The target is a phage repressor protein from Microbacteriaceae.

Target sequence: MTTYQPRLADTLSRMETRSARFNAAVGKQLRAEIAAGGSNITDMARMIGIARSALDNYVTGKRAIPIPIAYKVCESLGIDPHVVVARAEERFATETRHTAAR

Starting nanobody, numbered sequentially along the chain: QVQLQESGGGLVQPGGSLRLSCAASGDTSSINLVGWYRQAPGHQRELVAVKNSGGSSMYTESVKGRFTISRDNARKMVYLQMNSLKPEDTAVYYCNAKIRIELPRGSAVIQYWGQGTQVTVSS

Backbone model:
């Protein structure tokens, strides 16, 4: 039986991909919650005190969303942060099972 | 169903104060978020303040330190205390209430609006 030992760079690259995908799942979940709450990116950005383009990058997964920003969005929407995380985990788990099966 | 009725608007000089009231009626026990919005002529409606069922309040930057949202669940009232008013605060102010509904395929939010009350800040 041949022992498989992937290079460290390959392993780190796969970890970075999973981390980025999880953060994107959180951002995308917050985008869904903003829309469900009858708000929009412009009003939310104004309320939490950041540029509209910055919030858009976070909730589309183009940039990693900071935990403090995610928390402020939840406060503004009246949603418990752990509910958002749970929903994001479900989204992430579905995507991870598909990727892992390759 | 929820009905909202605002009152307390009026004409005030710069630096003055007003307290807006929003009376809620109907099935108000499920409301998880209350808020105030405003719309000035020629502008889109903007969110001013919200208060969640956990007691946290958030404000748009231009009103922080000057406006206070509060809620009296026993009287079914939401208030907006507006201090140090400026001409740029001139707008129609709307009360808003939101209820989250769990559906088989996920959550939906139903929102309710009042008819608005005019606030005019003029020297």
């Amino acid at each position: 039986m041949t022992t498989y030992q992937p290079r460290l760079a390959d392993t780190l690259s796969r970890m970075e991909t999973r981390s980025a995908r999880f953060n994107a799942a959180v951002g995308k979940q917050l985008r869904a919650e903003i829309a469900a709450g009858g708000s929009n990116i412009t009003d939310m950005a104004r309320m939490i005190g950041i540029a509209r383009s910055a919030l858009d990058n976070y909730v589309t997964g183009k940039r990693a969303i900071p935990i403090p920003i995610a928390y402020k969005v939840c406060e503004s929407l009246g949603i418990d942060p752990h509910v958002v995380v749970a929903r994001a985990e479900e989204r992430f788990a579905t995507e991870t099972r598909h990727t892992a099966a390759r | 169903q929820v009905q909202l009725q605002e009152s307390g608007g009026g004409l005030v000089q710069p630096g003055g104060s007003l307290r807006l009231s929003c009376a809620a009626s109907g099935d108000t026990s499920s409301i998880n978020l209350v808020g105030w919005y405003r719309q000035a002529p020629g502008h889109q409606r903007e969110l001013v303040a919200v208060k969640n069922s956990g007691g946290s309040s958030m404000y748009t930057e231009s009103v922080k330190g000057r406006f206070t949202i509060s809620r009296d669940n026993a009287r079914k009232m939401v208030y907006l205390q507006m201090n140090s008013l400026k001409p740029e605060d001139t707008a129609v102010y709307y009360c808003n209430a939101k209820i989250r509904i769990e559906l088989p395929r996920g959550s939906a939010v139903i929102q309710y609006w009042g008819q608005g009350t005019q606030v005019t800040v003029s020297s």

Every structure and outcome described here came from computation, and no binding was measured.

## Trial 1: Position 106

Changing Gly106 to Leu in the binder's CDR3 loop was favored by the calculation. Glycine had made no steady contact, whereas leucine packed against Ala32, Glu33 and Ala36 on a target helix. Binder Arg105 and Ser107 gained backbone hydrogen bonds to target Gln29 and Glu33, respectively, and binder Met58 reached target Met47. Covering the small alanines with a nonpolar side chain probably helped settle the loop. This variant became the parent.

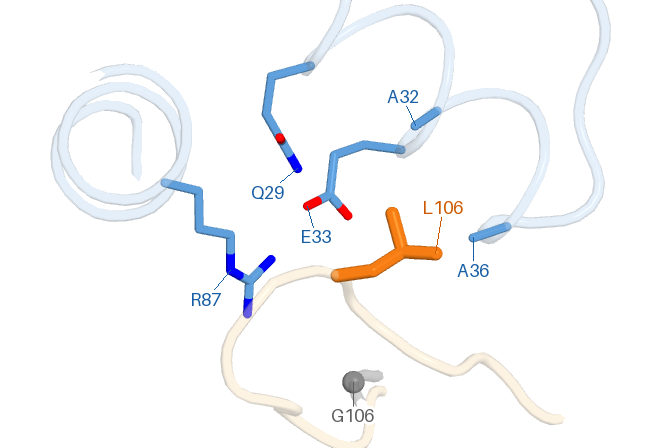
Gly106 to Leu near target Gln29, Ala32, Glu33, Ala36 and Arg87, with the old binder laid onto the new pose (old side chain gray, new orange, target blue). The close-ups each come from a single predicted structure, whose polar contacts are dashed; the text counts only contacts that most of the models share.

## Trial 2: Positions 33 and 106

Leu33 to Pro in CDR1, together with Leu106 to Ala, ranked lower than the parent. Proline still packed against target Leu77, but alanine gave up leucine's helix packing and only grazed target Glu33 and Arg87. Either that loss or proline's constraint on the backbone could have been responsible. Neither substitution was kept.

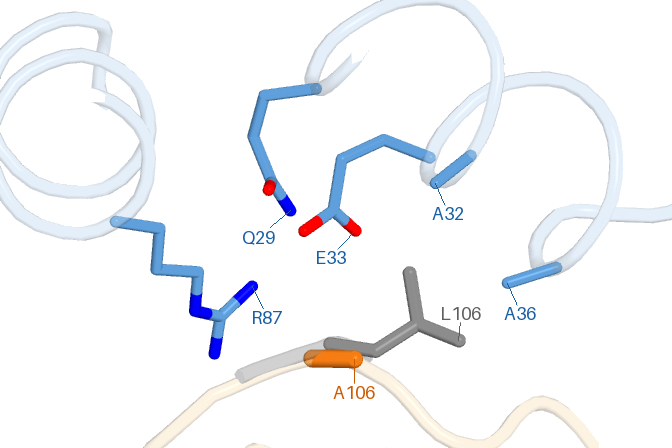
Leu106 to Ala beside target Gln29, Ala32, Glu33, Ala36 and Arg87.

## Trial 3: Position 107

Ser107 to His in CDR3 was strongly disfavored. The serine had hydrogen-bonded to target Glu33 and Arg87, and with histidine the complex could not be modelled confidently. A small hydroxyl side chain may fit between these charged residues where a ring cannot. Serine stayed.

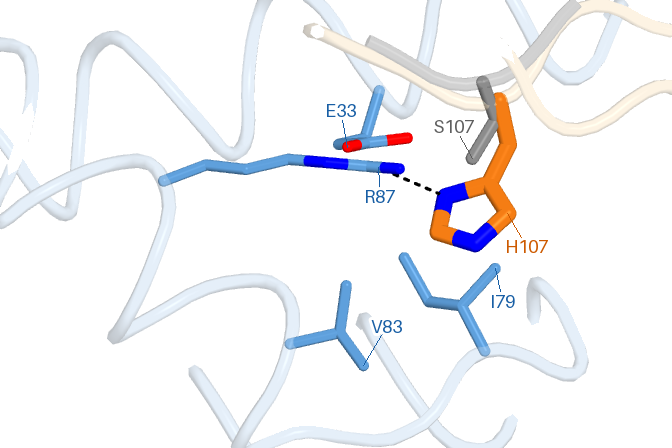
Ser107 to His among target Glu33, Ile79, Val83 and Arg87.

## Trial 4: Positions 59 and 105

Pairing Tyr59 to Phe in CDR2 with Arg105 to Leu in CDR3 left the ranking about level. Both aromatic rings lay at the fringe of the interface, near target Met47. Leu105 added packing against target Glu90 and kept the hydrogen bond to target Gln29, which came from the binder's backbone and so needed no arginine. The parent was retained.

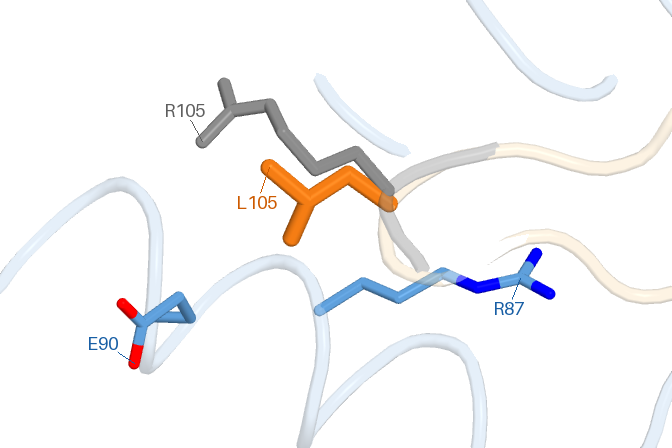
Arg105 to Leu with target Arg87 and Glu90.

## Trial 5: Positions 102 and 109

Glu102 to Asp and Val109 to Ala, both in CDR3, together ranked higher. The shorter Asp102 lost the salt bridge to target Arg87. Valine had packed against target Ala36 and Gly37, while alanine kept the Gly37 contact and formed a backbone-to-backbone hydrogen bond with Ala36.

Binder Leu106 gained a backbone hydrogen bond to Arg87 but lost its packing on target Ala32 and Glu33, and binder Ser107 replaced Arg100 against target Ile79. A smaller residue at 109 may have let the backbones approach, although neither substitution was tested alone. Both were carried forward.

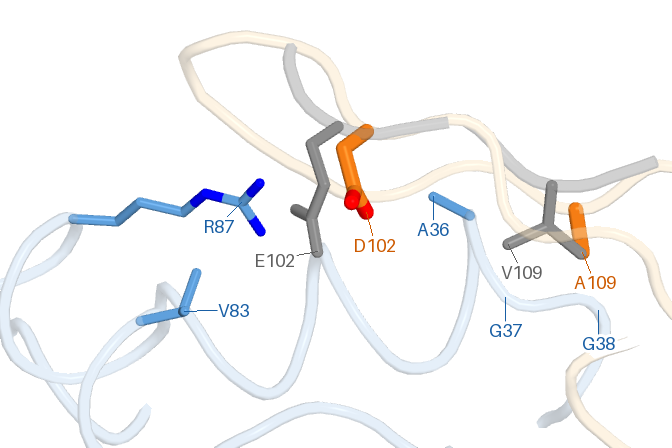
Val109 to Ala and Glu102 to Asp, with target Ala36, Gly37, Gly38, Val83 and Arg87.

## Trial 6: Positions 33 and 59

The calculation strongly disfavored Leu33 to Phe combined with Tyr59 to Gln. Phenylalanine extended the packing from target Leu77 to Ser76, and glutamine remained peripheral. Despite some new packing elsewhere, binder Ser56 lost its hydrogen bond and packing with target Glu75, and binder Leu106 lost its bond to target Arg87. The larger ring may have shifted the binder, but the glutamine could also have contributed. Both were discarded.

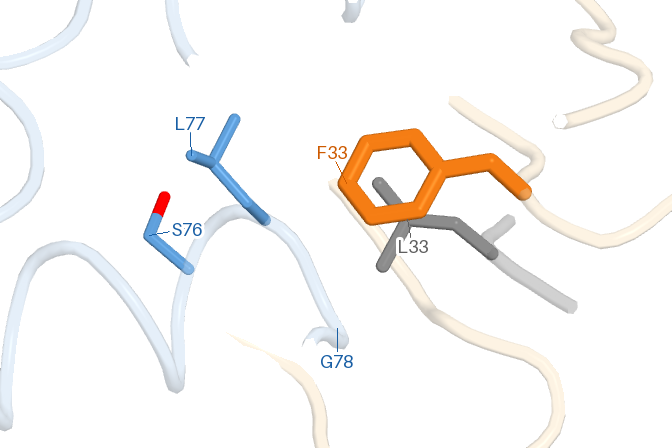
Leu33 to Phe beside target Ser76, Leu77 and Gly78.

## Trial 7: Position 100

With Arg100 to Phe in CDR3, the design ranked far lower. Arginine had donated a hydrogen bond to the backbone of target Gly78, and the variant had no reliable predicted arrangement. A broad, rigid ring may be hard to accommodate beside this target loop. Arginine was retained.

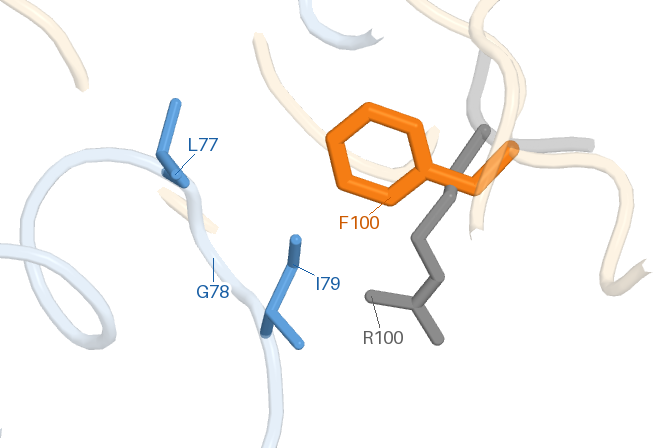
Arg100 to Phe near target Leu77, Gly78 and Ile79.

## Trial 8: Positions 52 and 106

Asn52 to Arg in CDR2, made with Leu106 to Ala, ranked about the same as the parent. Arginine traded a hydrogen bond to the backbone of target Glu75 for packing against target Gly78. Alanine only skimmed the target, losing the Ala36 packing and the Arg87 bond. The substitutions may have offset each other, or each may have mattered little, so alanine alone could not be blamed for trial 2. The parent stood.

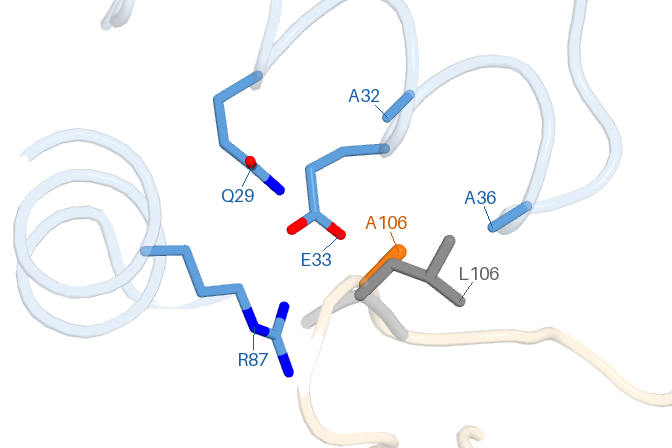
Leu106 to Ala facing target Gln29, Ala32, Glu33, Ala36 and Arg87.

## Trial 9: Position 105

The calculation was essentially indifferent to Arg105 to Phe. The backbone hydrogen bond to target Gln29 survived, as it had with leucine, suggesting that the main chain did the work at this position. The substitution was not adopted.

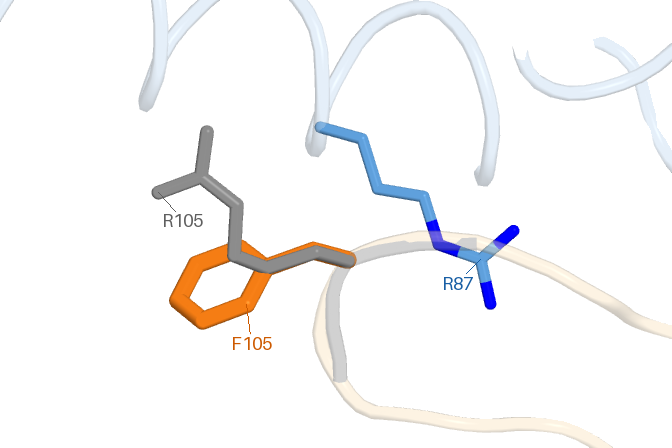
Arg105 to Phe with target Arg87.

## Trial 10: Position 109

Ala109 to Glu ranked far below the parent. Alanine had sat against target Gly37, its backbone bonded to that of target Ala36, but glutamate yielded no dependable model of the complex. Such a close approach probably left little room for a long, charged side chain that needs water around it. Alanine remained.

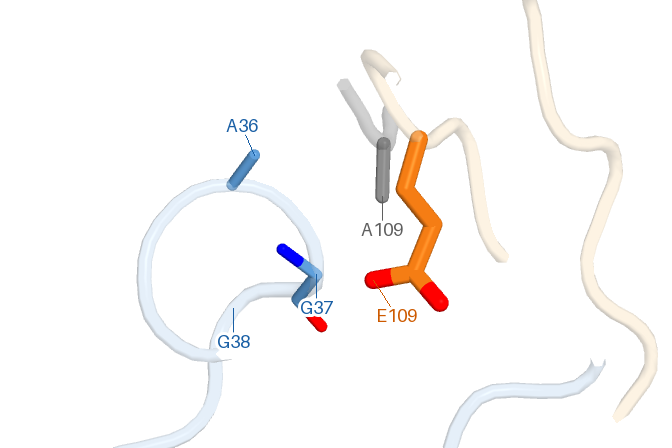
Ala109 to Glu beside target Ala36, Gly37 and Gly38.

## Trial 11: Positions 52 and 59

Asn52 to Leu with Tyr59 to Trp was heavily disfavored. Leucine packed against target Glu75 and Ser76 but could not supply asparagine's hydrogen bond, and tryptophan only brushed target Arg46 and Met47. Binder Ser56 also lost its hold on Glu75, and binder Leu106 its bond to target Arg87. Since the Asn52 bond had been lost harmlessly in trial 8, the wider disturbance seemed a likelier cause. The pair was dropped.

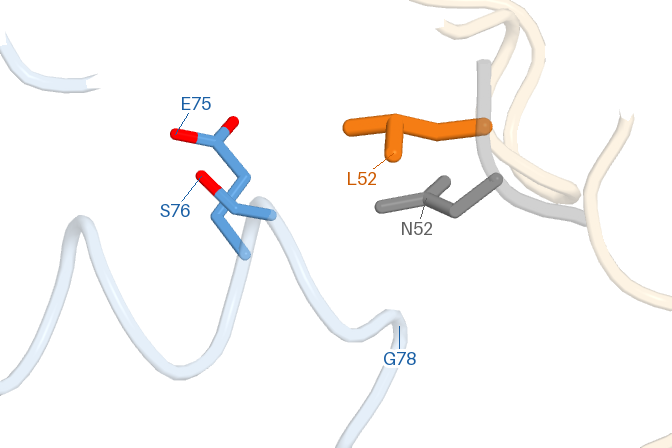
Asn52 to Leu near target Glu75, Ser76 and Gly78.

## Trial 12: Positions 50 and 107

Introducing Val50 to Phe in CDR2 alongside Ser107 to Phe lowered the ranking sharply. Valine had scarcely reached target Ser76, whereas serine had hydrogen-bonded to target Glu33 and Arg87 and packed against Ile79. The variant could not be placed with confidence. Crowding at 107 would fit the histidine result, though Phe50 may also have interfered. Neither was kept.

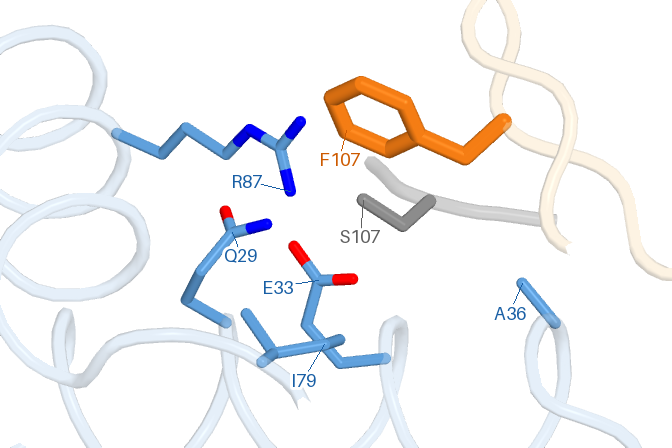
Ser107 to Phe, laid onto the earlier design's pose, with target Gln29, Glu33, Ala36, Ile79 and Arg87.

## Trial 13: Positions 100 and 108

Arg100 to Val plus Ala108 to Tyr, both in CDR3, made little difference to the ranking. Valine lost the hydrogen bond to target Gly78 and lay loosely by Leu77 and Ile79. Tyrosine, like alanine, hardly met target Ala36. The Gly78 bond thus appeared dispensable here, pointing to the ring's shape or bulk as the problem in trial 7. The parent was unchanged.

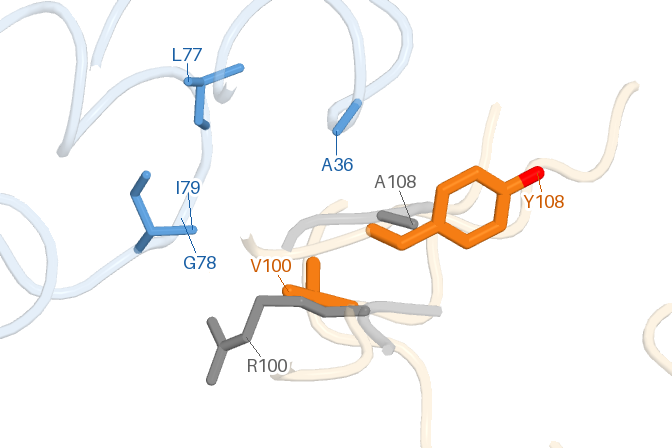
Arg100 to Val and Ala108 to Tyr, with target Ala36, Leu77, Gly78 and Ile79.

## Trial 14: Position 58

Met58 to Trp in CDR2 was strongly disfavored by the calculation. Tryptophan packed against the same target residues, Met47, Glu75 and Ser76, and binder Val50 gained contact with Met47. However, binder Ser56 came away from Glu75, and binder Leu106 lost its bond to target Arg87. Flexible methionine probably fitted between the target helices in a way the rigid indole could not, and it was kept.

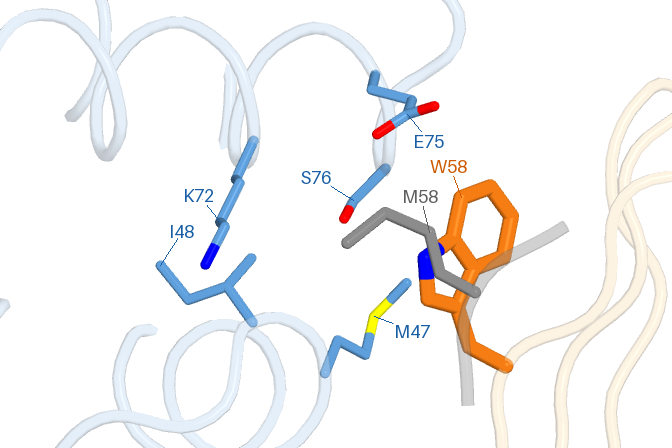
Met58 to Trp among target Met47, Ile48, Lys72, Glu75 and Ser76.

## Trial 15: Positions 106 and 107

Leu106 to Phe together with Ser107 to Arg ranked much lower. Phe106 made no lasting contact, and Arg107 pressed against target Arg87, bringing like charges together. Binder Arg100 and Asp102 formed salt bridges with target Glu33 and Arg87, respectively, but Arg100 also came near Arg87. Hydrogen bonds to target Gln29, Gly78 and Arg87 disappeared. Bulk and repulsion probably rearranged the loop at a cost the salt bridges could not repay. The parent stayed.

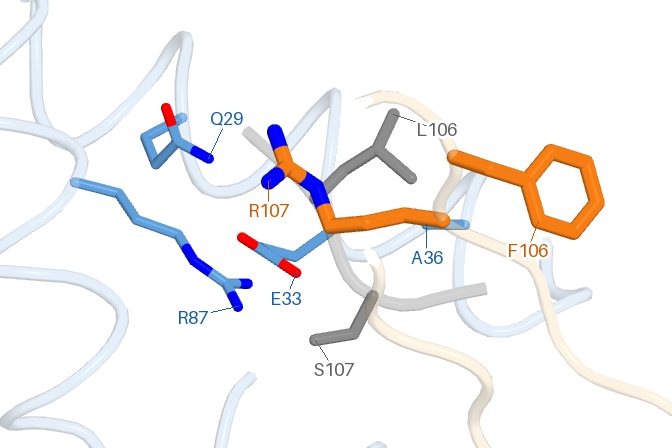
Ser107 to Arg and Leu106 to Phe, with the old binder laid onto the new pose, near target Gln29, Glu33, Ala36 and Arg87.

## Trial 16: Position 32

The calculation disfavored Asn32 to Tyr in CDR1. Asparagine had only grazed target Leu77 and Gly78, while tyrosine packed against Gly78. Binder Leu106 regained packing on target Ala32 and Glu33 but lost its bond to Arg87, and binder Asn52 lost its bond to target Glu75. The ring may have nudged the binder away from these polar partners. Asparagine was retained.

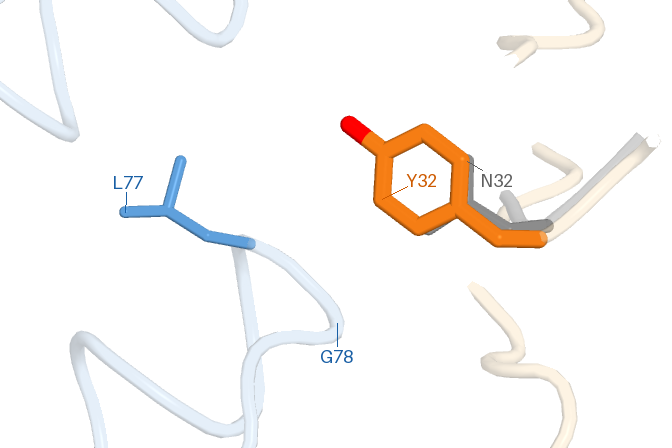
Asn32 to Tyr beside target Leu77 and Gly78.

## Trial 17: Position 104

After Pro104 to Lys in CDR3, the ranking hardly moved. Proline had made only slight contact with target Arg87, and lysine hydrogen-bonded to it through the backbone. The contacts did not explain why this brought no gain. The parent kept its proline.

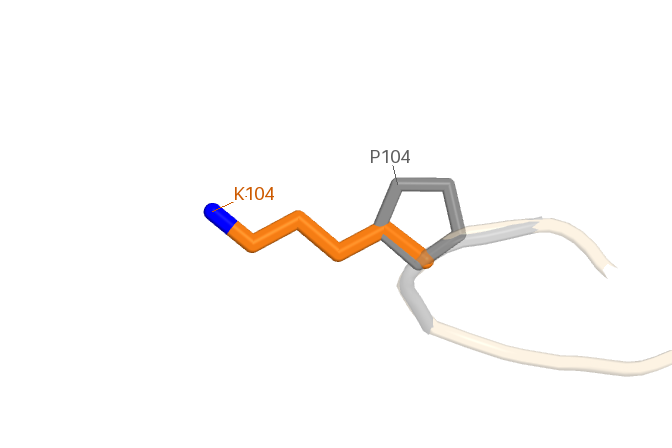
Pro104 to Lys, with no target residue close enough to be drawn.

## Trial 18: Positions 98 and 104

Combining Lys98 to Thr and Pro104 to Thr in CDR3 put the design far below the parent. Lysine had packed against target Gly38, which the shorter threonine did not steadily reach, while position 104 remained marginal. Binder Leu106 lost its bond to target Arg87, and binder Ser107 its packing on target Ile79. Because 104 had tolerated lysine, Thr98 was the likelier cause, though it was not isolated. Both were rejected.

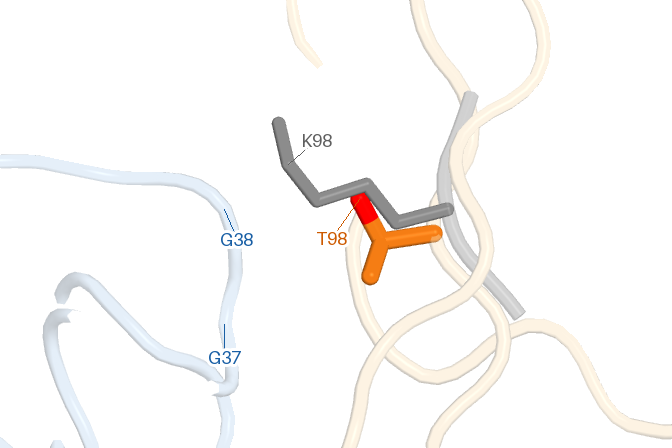
Lys98 to Thr near target Gly37 and Gly38.

## Trial 19: Position 106

Leu106 to Val ranked higher and was carried forward. The parent's leucine had packed against target Ala36 and bonded to Arg87 through its backbone. Valine kept both interactions and added packing against target Ala32 and Glu33. Its compact, branched shape apparently let the loop cover the helix while still reaching Arg87.

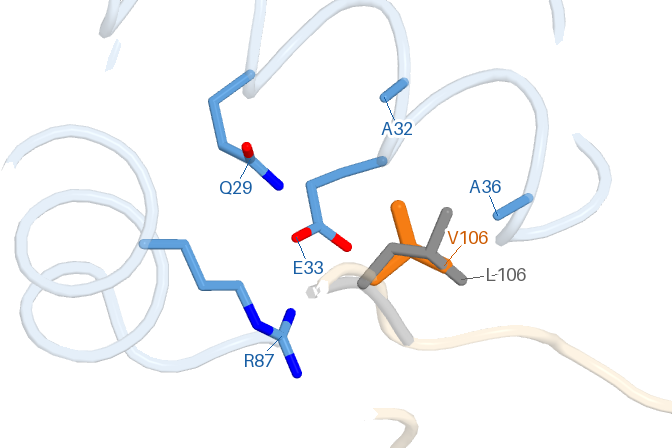
Leu106 to Val with target Gln29, Ala32, Glu33, Ala36 and Arg87.

## The resulting design

The best design came from trial 19. It differed from the start by Glu102 to Asp, Gly106 to Val and Val109 to Ala, ranked far higher, and had a confidently predicted interface.

Final sequence: QVQLQESGGGLVQPGGSLRLSCAASGDTSSINLVGWYRQAPGHQRELVAVKNSGGSSMYTESVKGRFTISRDNARKMVYLQMNSLKPEDTAVYYCNAKIRIDLPRVSAAIQYWGQGTQVTVSS

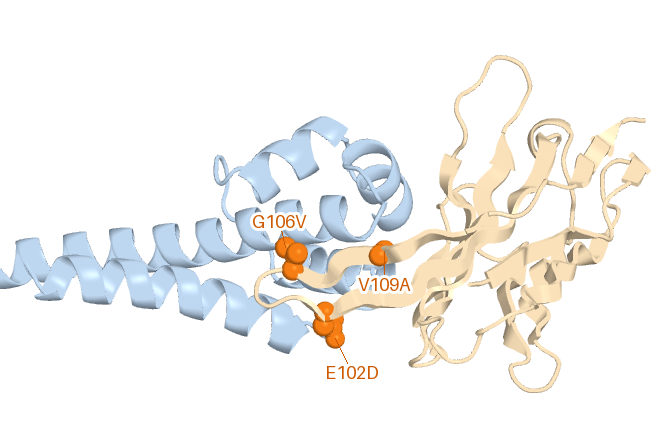
The whole final complex, with the target pale blue, the binder pale orange and side chains that differ from the start as orange spheres.

## What the target wants from a binder

The predictions favored a closely fitting CDR3, with backbone hydrogen bonds to target Gln29, Glu33, Ala36 and Arg87. Binder position 106 did best with a compact nonpolar side chain, valine, over target Ala32, Glu33 and Ala36. Position 107 suited a small, polar serine reaching target Ile79 and Arg87, and 109 suited alanine against Gly37. The long Lys98 beside target Gly38 appeared worth keeping, whereas 104 and 105 tolerated quite different side chains.

Elsewhere, the favored models placed binder Leu33 on target Leu77, polar Asn52 and Ser56 at target Glu75, and flexible Met58 among target Met47, Lys72, Glu75 and Ser76. Framework Leu47 and Thr60 also packed on target Met47, and binder Glu46 formed a salt bridge with target Arg46, though these framework positions were never varied.

The predictions argued against aromatic rings at binder positions 32, 58, 100 and 107, glutamate at 109, and probably positive charge beside target Arg87. Extra packing or new salt bridges generally did not pay when the surrounding hydrogen bonds were lost.